A nanobody against a bacterial macro domain-containing protein

The target, a macro domain-containing protein from bacteria: MIKYVKGDILLDKAQLVAHGVAPNDHFNQGLALSLRENWPGMYKDFRHYCQTQHPAPGTLWVWVAADGTRFANLLTQEGVQEHGAKPGKASVSHVNHCLRELRKLVESEGVNTVALPRLATGVGGLDWQDVKPLIENHLGDLGATVHVYETYVPGQAA

The starting nanobody: QVQLVESGGGLVQPGGSLRLSCAASGFTISDKFMIWVRQAPGKGPEWIAYIYRNSIQYRDDSTKGRFTISRDNAKNTLYLQMTSLKPEDTALYYCARLRLRDNRLIYRGPGTQVTVSS

The site centred on a target strand running from Leu60 to Val64, the strand residue Arg70, and a helix carrying Leu105 and Glu109. The nanobody's CDR2 lay along the strand, with Tyr50, Ser55 and Gln57 hydrogen bonding to its backbone. Phe33 of CDR1 rested against target Val62, Leu105 and Glu109, while CDR3 engaged target Arg70 and Glu109, the latter through a salt bridge from Arg97. Numbering is sequential along each chain and follows no antibody scheme. All structures and binding outcomes here are computed predictions, untested by experiment.

The first round changed three CDR2 residues, Tyr52 to Thr, Arg53 to Lys and Ser55 to Lys, and the variant was predicted to bind more weakly than the start. Tyr52 had leaned on target Leu105, Arg53 had paired with target Glu101, and Ser55 had sat against target Trp61. The variant could not be placed reliably. Lost aromatic packing or crowding beside the strand may have contributed, but no single mutation could be blamed.

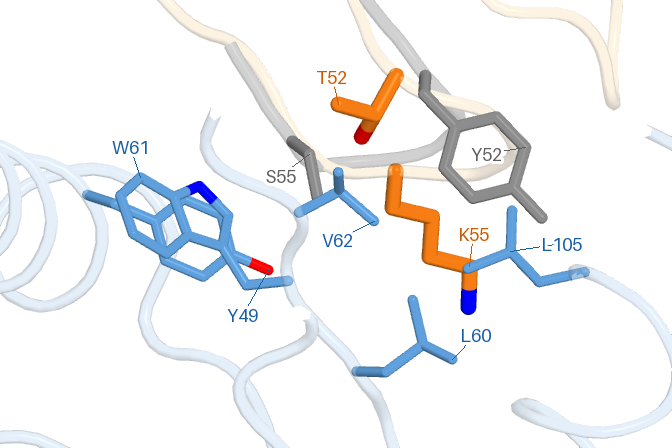
Ser55 to Lys and Tyr52 to Thr, overlaid on the earlier pose near target Trp61, Val62 and Leu105, with old side chains gray, new ones orange and target residues blue. Dashes in these pictures mark polar contacts in a single prediction; only those that persist from model to model count as bonds in the text.

In round two, Asp102 to Phe in CDR3 scored below the starting design. The aspartate had only grazed target Arg70, and the variant gave no dependable pose, so the contacts explained little. Perhaps an acid suited the neighbourhood of that arginine better than a bulky hydrophobic ring.

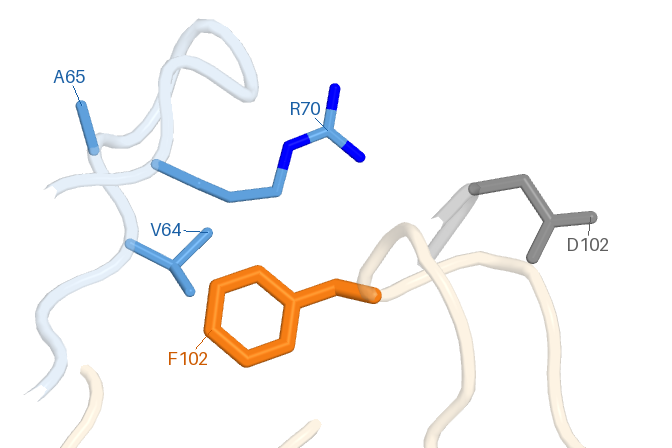
Asp102 to Phe, laid onto the earlier pose beside target Val64, Ala65 and Arg70.

Round three, Leu100 to Arg in CDR3, was predicted to diminish binding. The leucine had nestled among target Arg70, Leu105 and Glu109, its backbone hydrogen bonding to both charged residues. No convincing complex emerged with arginine, which plausibly spoiled that packing and brought a positive charge too near Arg70.

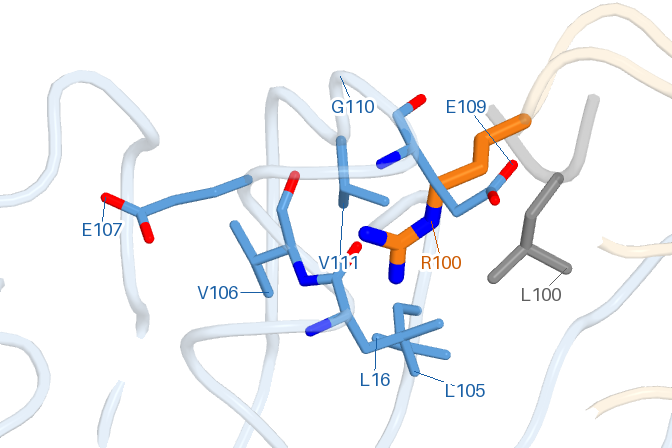
Leu100 to Arg on the earlier pose, with target Leu16, Leu105, Glu109 and Val111.

Next door, Arg101 to His was tried in round four and scored below the start. Arg101 had touched target Gly110 and made a backbone hydrogen bond to target Arg70. Histidine could in principle keep such a bond, so its shorter reach or weaker charge may have mattered, though the pose was too uncertain to tell.

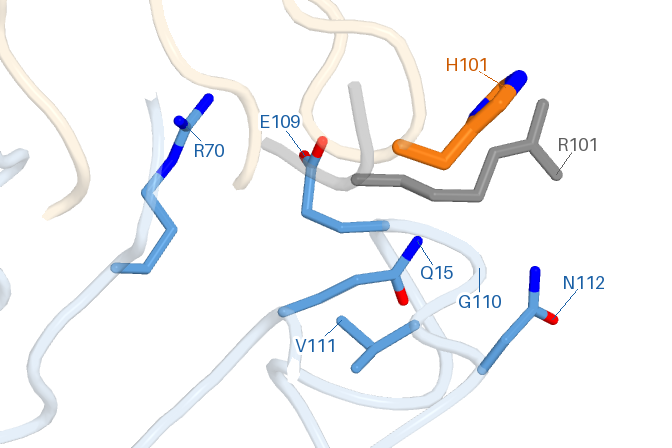
Arg101 to His near target Gln15, Arg70 and Gly110.

With Ser55 to Phe in CDR2, the nanobody of round five was predicted to bind more weakly. The small serine had fitted against target Trp61 while hydrogen bonding to the backbone of target Val62. The variant found no clear placement, possibly because a phenyl ring has no hydroxyl and needs much more room along the strand.

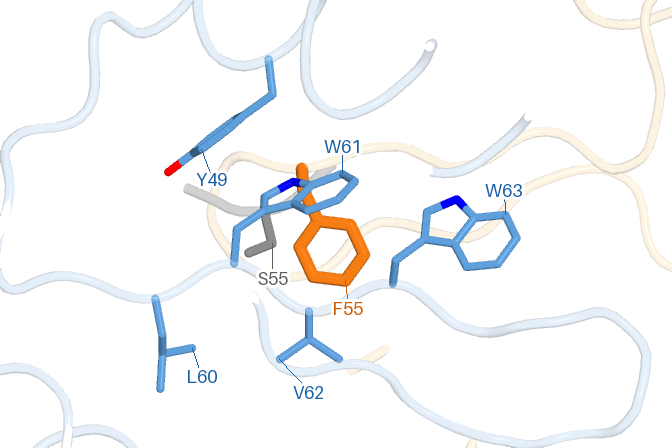
Ser55 to Phe beside target Tyr49, Trp61 and Val62.

Round six changed Tyr52 to Pro in CDR2, which was predicted to diminish binding. The ring that had covered target Leu105 was gone, and no trustworthy pose remained. Proline also restricts the backbone, so a distorted loop was as plausible a cause as lost packing.

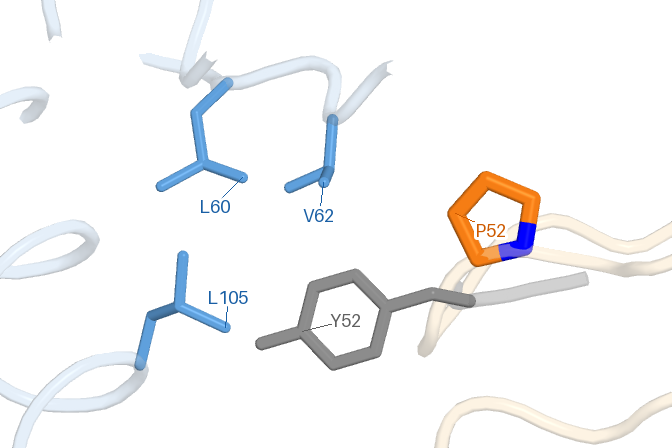
Tyr52 to Pro, superimposed on the earlier pose with target Leu60, Val62 and Leu105.

Round seven combined Gln57 to Val in CDR2 with Arg97 to His and Leu100 to His in CDR3, and scored below the start, which remained the working design. Gln57 had contacted target Trp63 and the Val64 backbone, while Arg97 and Leu100 had both engaged target Glu109. A mostly neutral histidine would be a poor substitute in the Arg97 salt bridge, but with three mutations and an unresolved pose, that was only one candidate explanation.

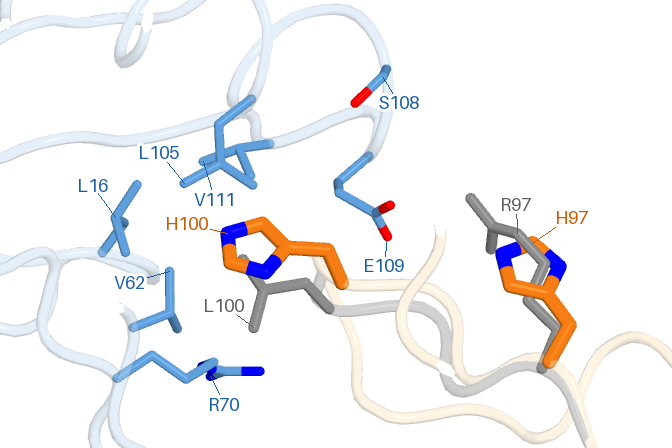
Leu100 to His and Arg97 to His on the earlier pose, near target Arg70, Leu105 and Glu109.

In round eight, Arg99 to Pro in CDR3 was predicted to boost binding, and this became the working design. Arg99 had merely brushed target Glu109, whereas the backbone of Pro99 accepted a hydrogen bond from target Arg70. Proline may have held the loop in a shape suited to that bond. The whole nanobody shifted as well: its Asp31 gained packing and a backbone hydrogen bond with target Ser108, and its Phe33 reached target Val64. In exchange it gave up the hydrogen bonds from Gln57 to target Val64 and from Leu100 to target Arg70, along with a salt bridge between framework Lys64 and target Asp45.

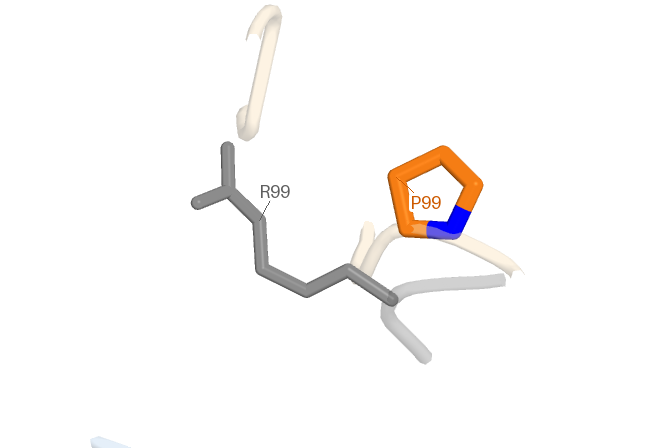
Arg99 to Pro, with the old binder laid onto the new pose.

Round nine made Phe33 to Leu, Arg53 to Asp and Leu100 to Ile, one in each CDR, and scored about level with the working design, so it was not adopted. Leu33 kept target Val62 and the backbone bond to Glu109 but lost the ring's wider packing. Asp53 put a like charge beside target Glu101, where there had been a salt bridge. Ile100 still lay against target Gln15 and Arg70, trading Val111 for Glu109. Elsewhere, binder Arg101 lost its contacts with target Lys13 and Asp67. New hydrogen bonds, from binder Gln57 to target Asp45 and from binder Arg97 to the target Ser108 backbone, may have helped offset these losses.

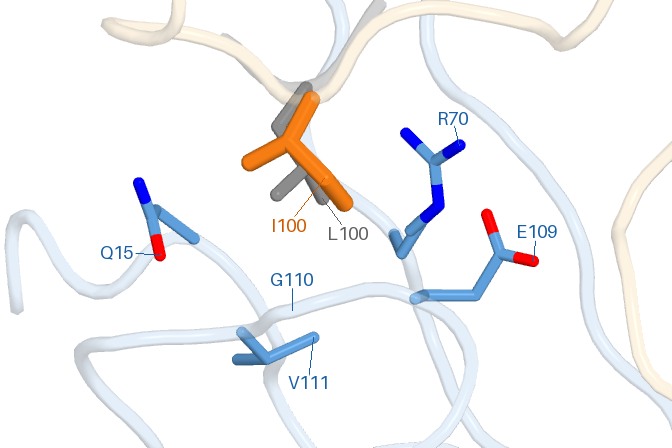
Leu100 to Ile among target Gln15, Arg70, Glu109 and Val111.

Round ten put Tyr50 to Gly, Tyr52 to Asn and Arg53 to Lys into CDR2, and the result was predicted to bind far more weakly. Tyr50 had packed against target Val64 and bonded to its backbone, Tyr52 had covered target Val62 and Leu105, and Arg53 had paired with target Glu101. The complex could no longer be modelled with confidence. Stripping two rings from this hydrophobic patch seemed a likelier cause than the conservative lysine, although none was tested alone.

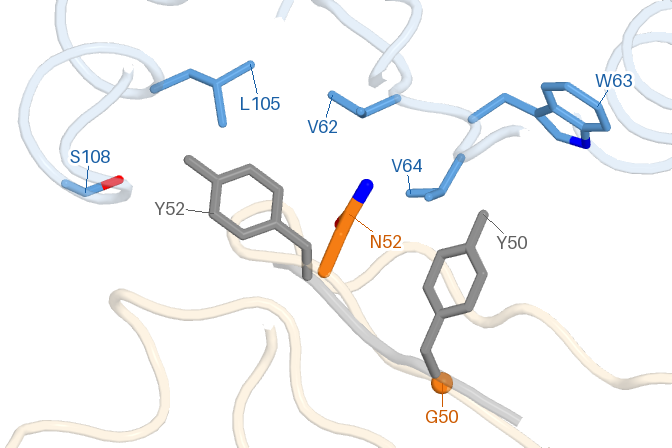
Tyr52 to Asn and Tyr50 to Gly, overlaid on the earlier pose by target Val62, Val64 and Leu105.

Tyr50 to Met, Gln57 to Ile and Pro99 to Met came together in round eleven and scored far below the working design. The original residues had hydrogen bonded to target Val64, Trp63 and Arg70, respectively, and the variant had no reliable pose. The CDR2 replacements removed polar groups, while methionine probably loosened CDR3, so both loops may have suffered.

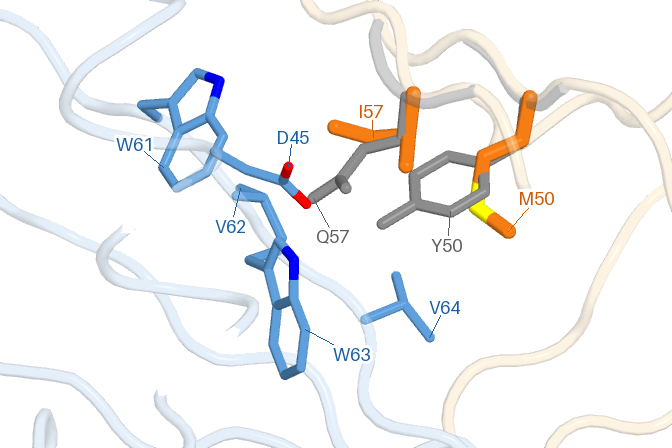
Gln57 to Ile and Tyr50 to Met on the earlier pose, with target Asp45, Trp63 and Val64.

Round twelve tested Phe33 to Gln alone in CDR1, and it was predicted to diminish binding greatly. The phenylalanine had spanned target Val62, Val64, Arg70 and Glu109, linking the strands to the helix. No credible placement was found for the variant, suggesting that in this background glutamine could not make up for that packing.

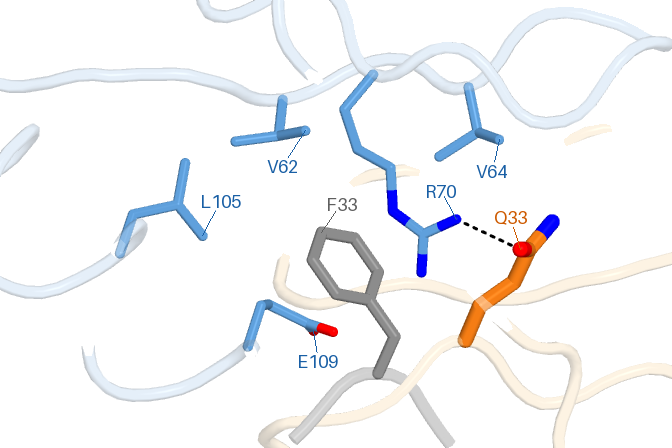
Phe33 to Gln amid target Val62, Val64, Arg70, Leu105 and Glu109.

Round thirteen brought Arg53 to Gly in CDR2 with Pro99 to Arg and Ile106 to Val in CDR3, and the variant was predicted to bind more weakly. Gly53 lost the salt bridge to target Glu101, and Arg99 lost the backbone bond to target Arg70. Binder position 106 made no lasting contact either way. The pose shifted, regaining the three interactions surrendered in round eight while binder Phe33 and Tyr52 lost some packing. That reversal supported the idea that residue 99 governed how the nanobody sat.

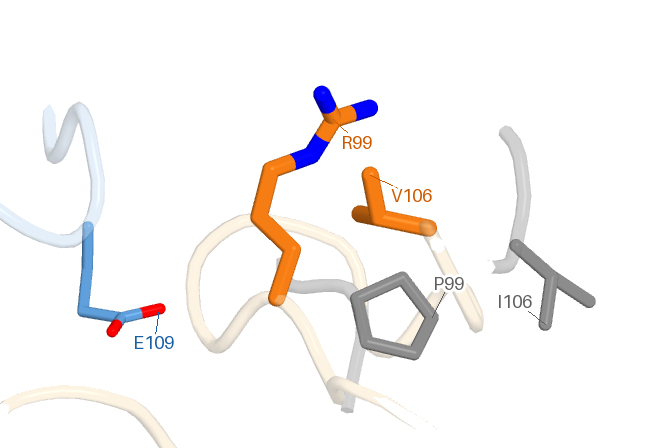
Pro99 to Arg and Ile106 to Val with target Glu109, the old binder laid onto the new pose.

In round fourteen, Leu98 to Val in CDR3 scored below the working design. Valine kept the backbone hydrogen bond to target Arg70 but no longer reached target Val64, and binder Tyr50 lost its bond to the Val64 backbone. The shorter side chain apparently gave up contact and brought nothing in return.

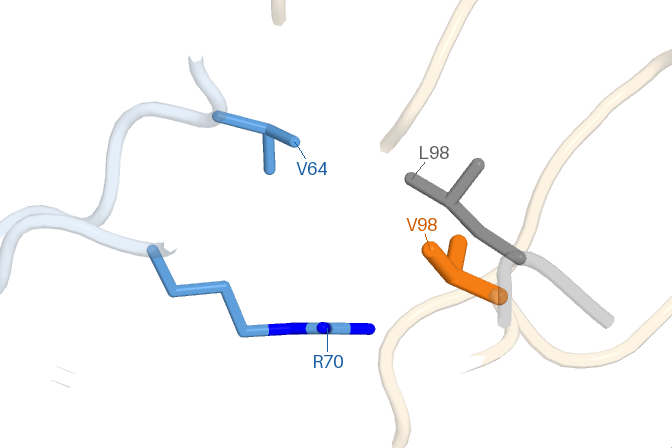
Leu98 to Val beside target Val64 and Arg70.

Round fifteen, Arg101 to Lys in CDR3, gave a nanobody predicted to bind more tightly, and the lysine joined Pro99 in the working design. Arg101 had been lying between two target loops, contacting Lys13 and Gln15 in one and Asp67, Gly68 and Thr69 in the other. Lysine gave up the salt bridge to Asp67, kept a hydrogen bond to Thr69, and added bonds to the backbones of target Lys13 and Ala14. Its compact ammonium group probably fitted those carbonyls better than a broad, flat guanidinium. Binder Asp31 lost its packing against target Ser108 along the way.

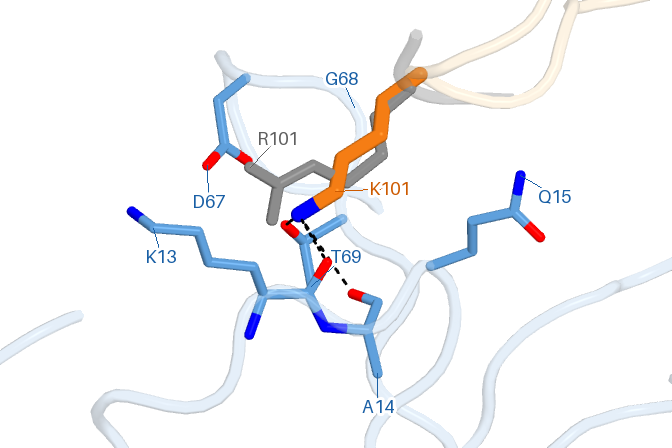
Arg101 to Lys with target Lys13, Ala14, Gln15, Asp67 and Thr69.

Round sixteen combined Phe33 to Thr, Leu98 to Val and Lys101 to Gly, and was predicted to diminish binding sharply. Phe33 had touched both the target strands and the helix, Leu98 had reached target Val64, and Lys101 had tied into the target loops. All three replacements were smaller, and the pose became indeterminate. The valine had already been unfavorable alone, and losing the ring and the ammonium group presumably added to the cost.

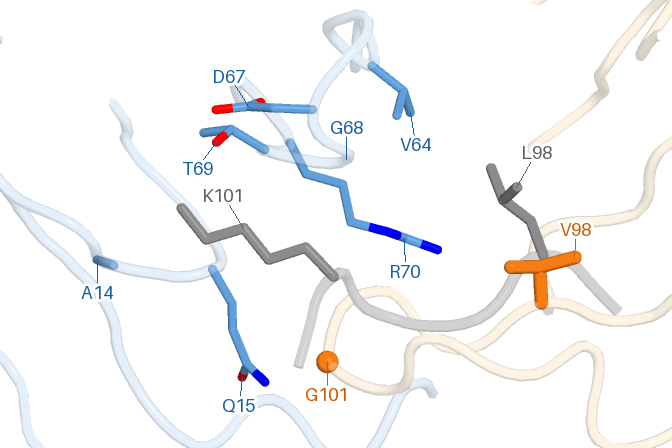
Lys101 to Gly and Leu98 to Val on the earlier pose, near target Ala14, Gln15, Val64 and Thr69.

Round seventeen joined Phe33 to Gln in CDR1 with Leu98 to Pro and Asn103 to Gln in CDR3. It scored above the working design, and all three were kept. Gln33 exchanged the ring's broad packing for side-chain hydrogen bonds to target Arg70 and Glu109, retaining its backbone bond and packing with Glu109. Pro98 only skimmed Arg70, losing the leucine's backbone bond to it and its contact with target Val64. Gln103 lightly touched target Gln15, where asparagine had made no steady contact, and binder Tyr50 lost its bond to the Val64 backbone. The same Gln33 had scored far lower in round twelve, so context evidently mattered. Pro98, Gln103 or the previously adopted Lys101 may have let it reach its polar partners, but their contributions were not separated.

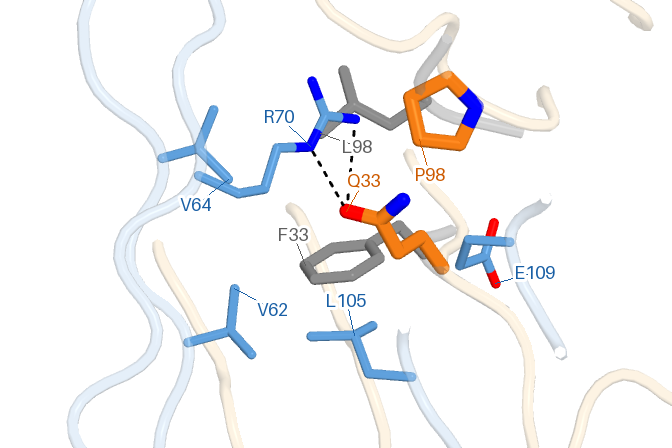
Phe33 to Gln and Leu98 to Pro with target Val62, Val64, Arg70 and Glu109.

This was the best design overall, carrying Gln33, Pro98, Pro99, Lys101 and Gln103. It scored far above the start, and its interface was predicted with confidence.

The final nanobody: QVQLVESGGGLVQPGGSLRLSCAASGFTISDKQMIWVRQAPGKGPEWIAYIYRNSIQYRDDSTKGRFTISRDNAKNTLYLQMTSLKPEDTALYYCARPPLKDQRLIYRGPGTQVTVSS

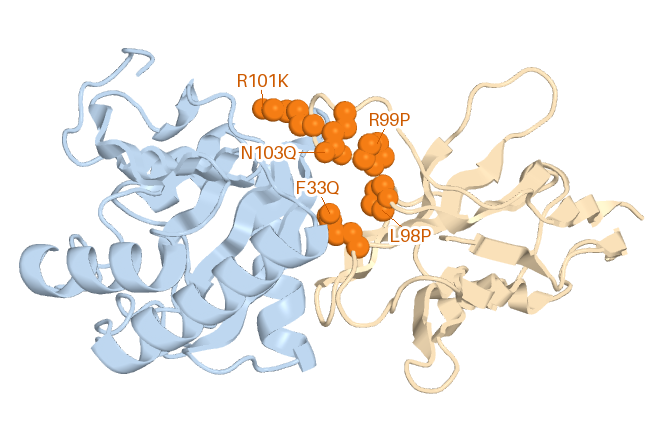
The whole final complex, with the target pale blue, the binder pale orange and side chains that differ from the start as orange spheres.

Along the target strand, the predictions favored keeping CDR2 as it began: tyrosines at binder positions 50 and 52 over target Val62, Val64 and Leu105, with a small serine at 55 and a glutamine at 57 bonding to the strand's backbone. Around target Arg70 and Glu109, they favored a binder with arginine at 97 for the salt bridge, proline at 99 to present a backbone carbonyl, and an aliphatic residue such as leucine at 100. At 101, lysine suited the target's loop carbonyls better than arginine. Position 33 depended on its surroundings, with glutamine favored only in the company of Pro98, Lys101 and Gln103. The salt bridge from binder Arg53 seemed less important and was absent from the final interface.

The predictions argued against bulk at binder position 55, removal of the CDR2 rings, arginine at 99 or 100, histidine at 101, phenylalanine at 102, and simply trimming Leu98 to valine. Several of these preferences rested on grouped mutations or on the starting pose, so they are best applied with the neighbouring residues in mind.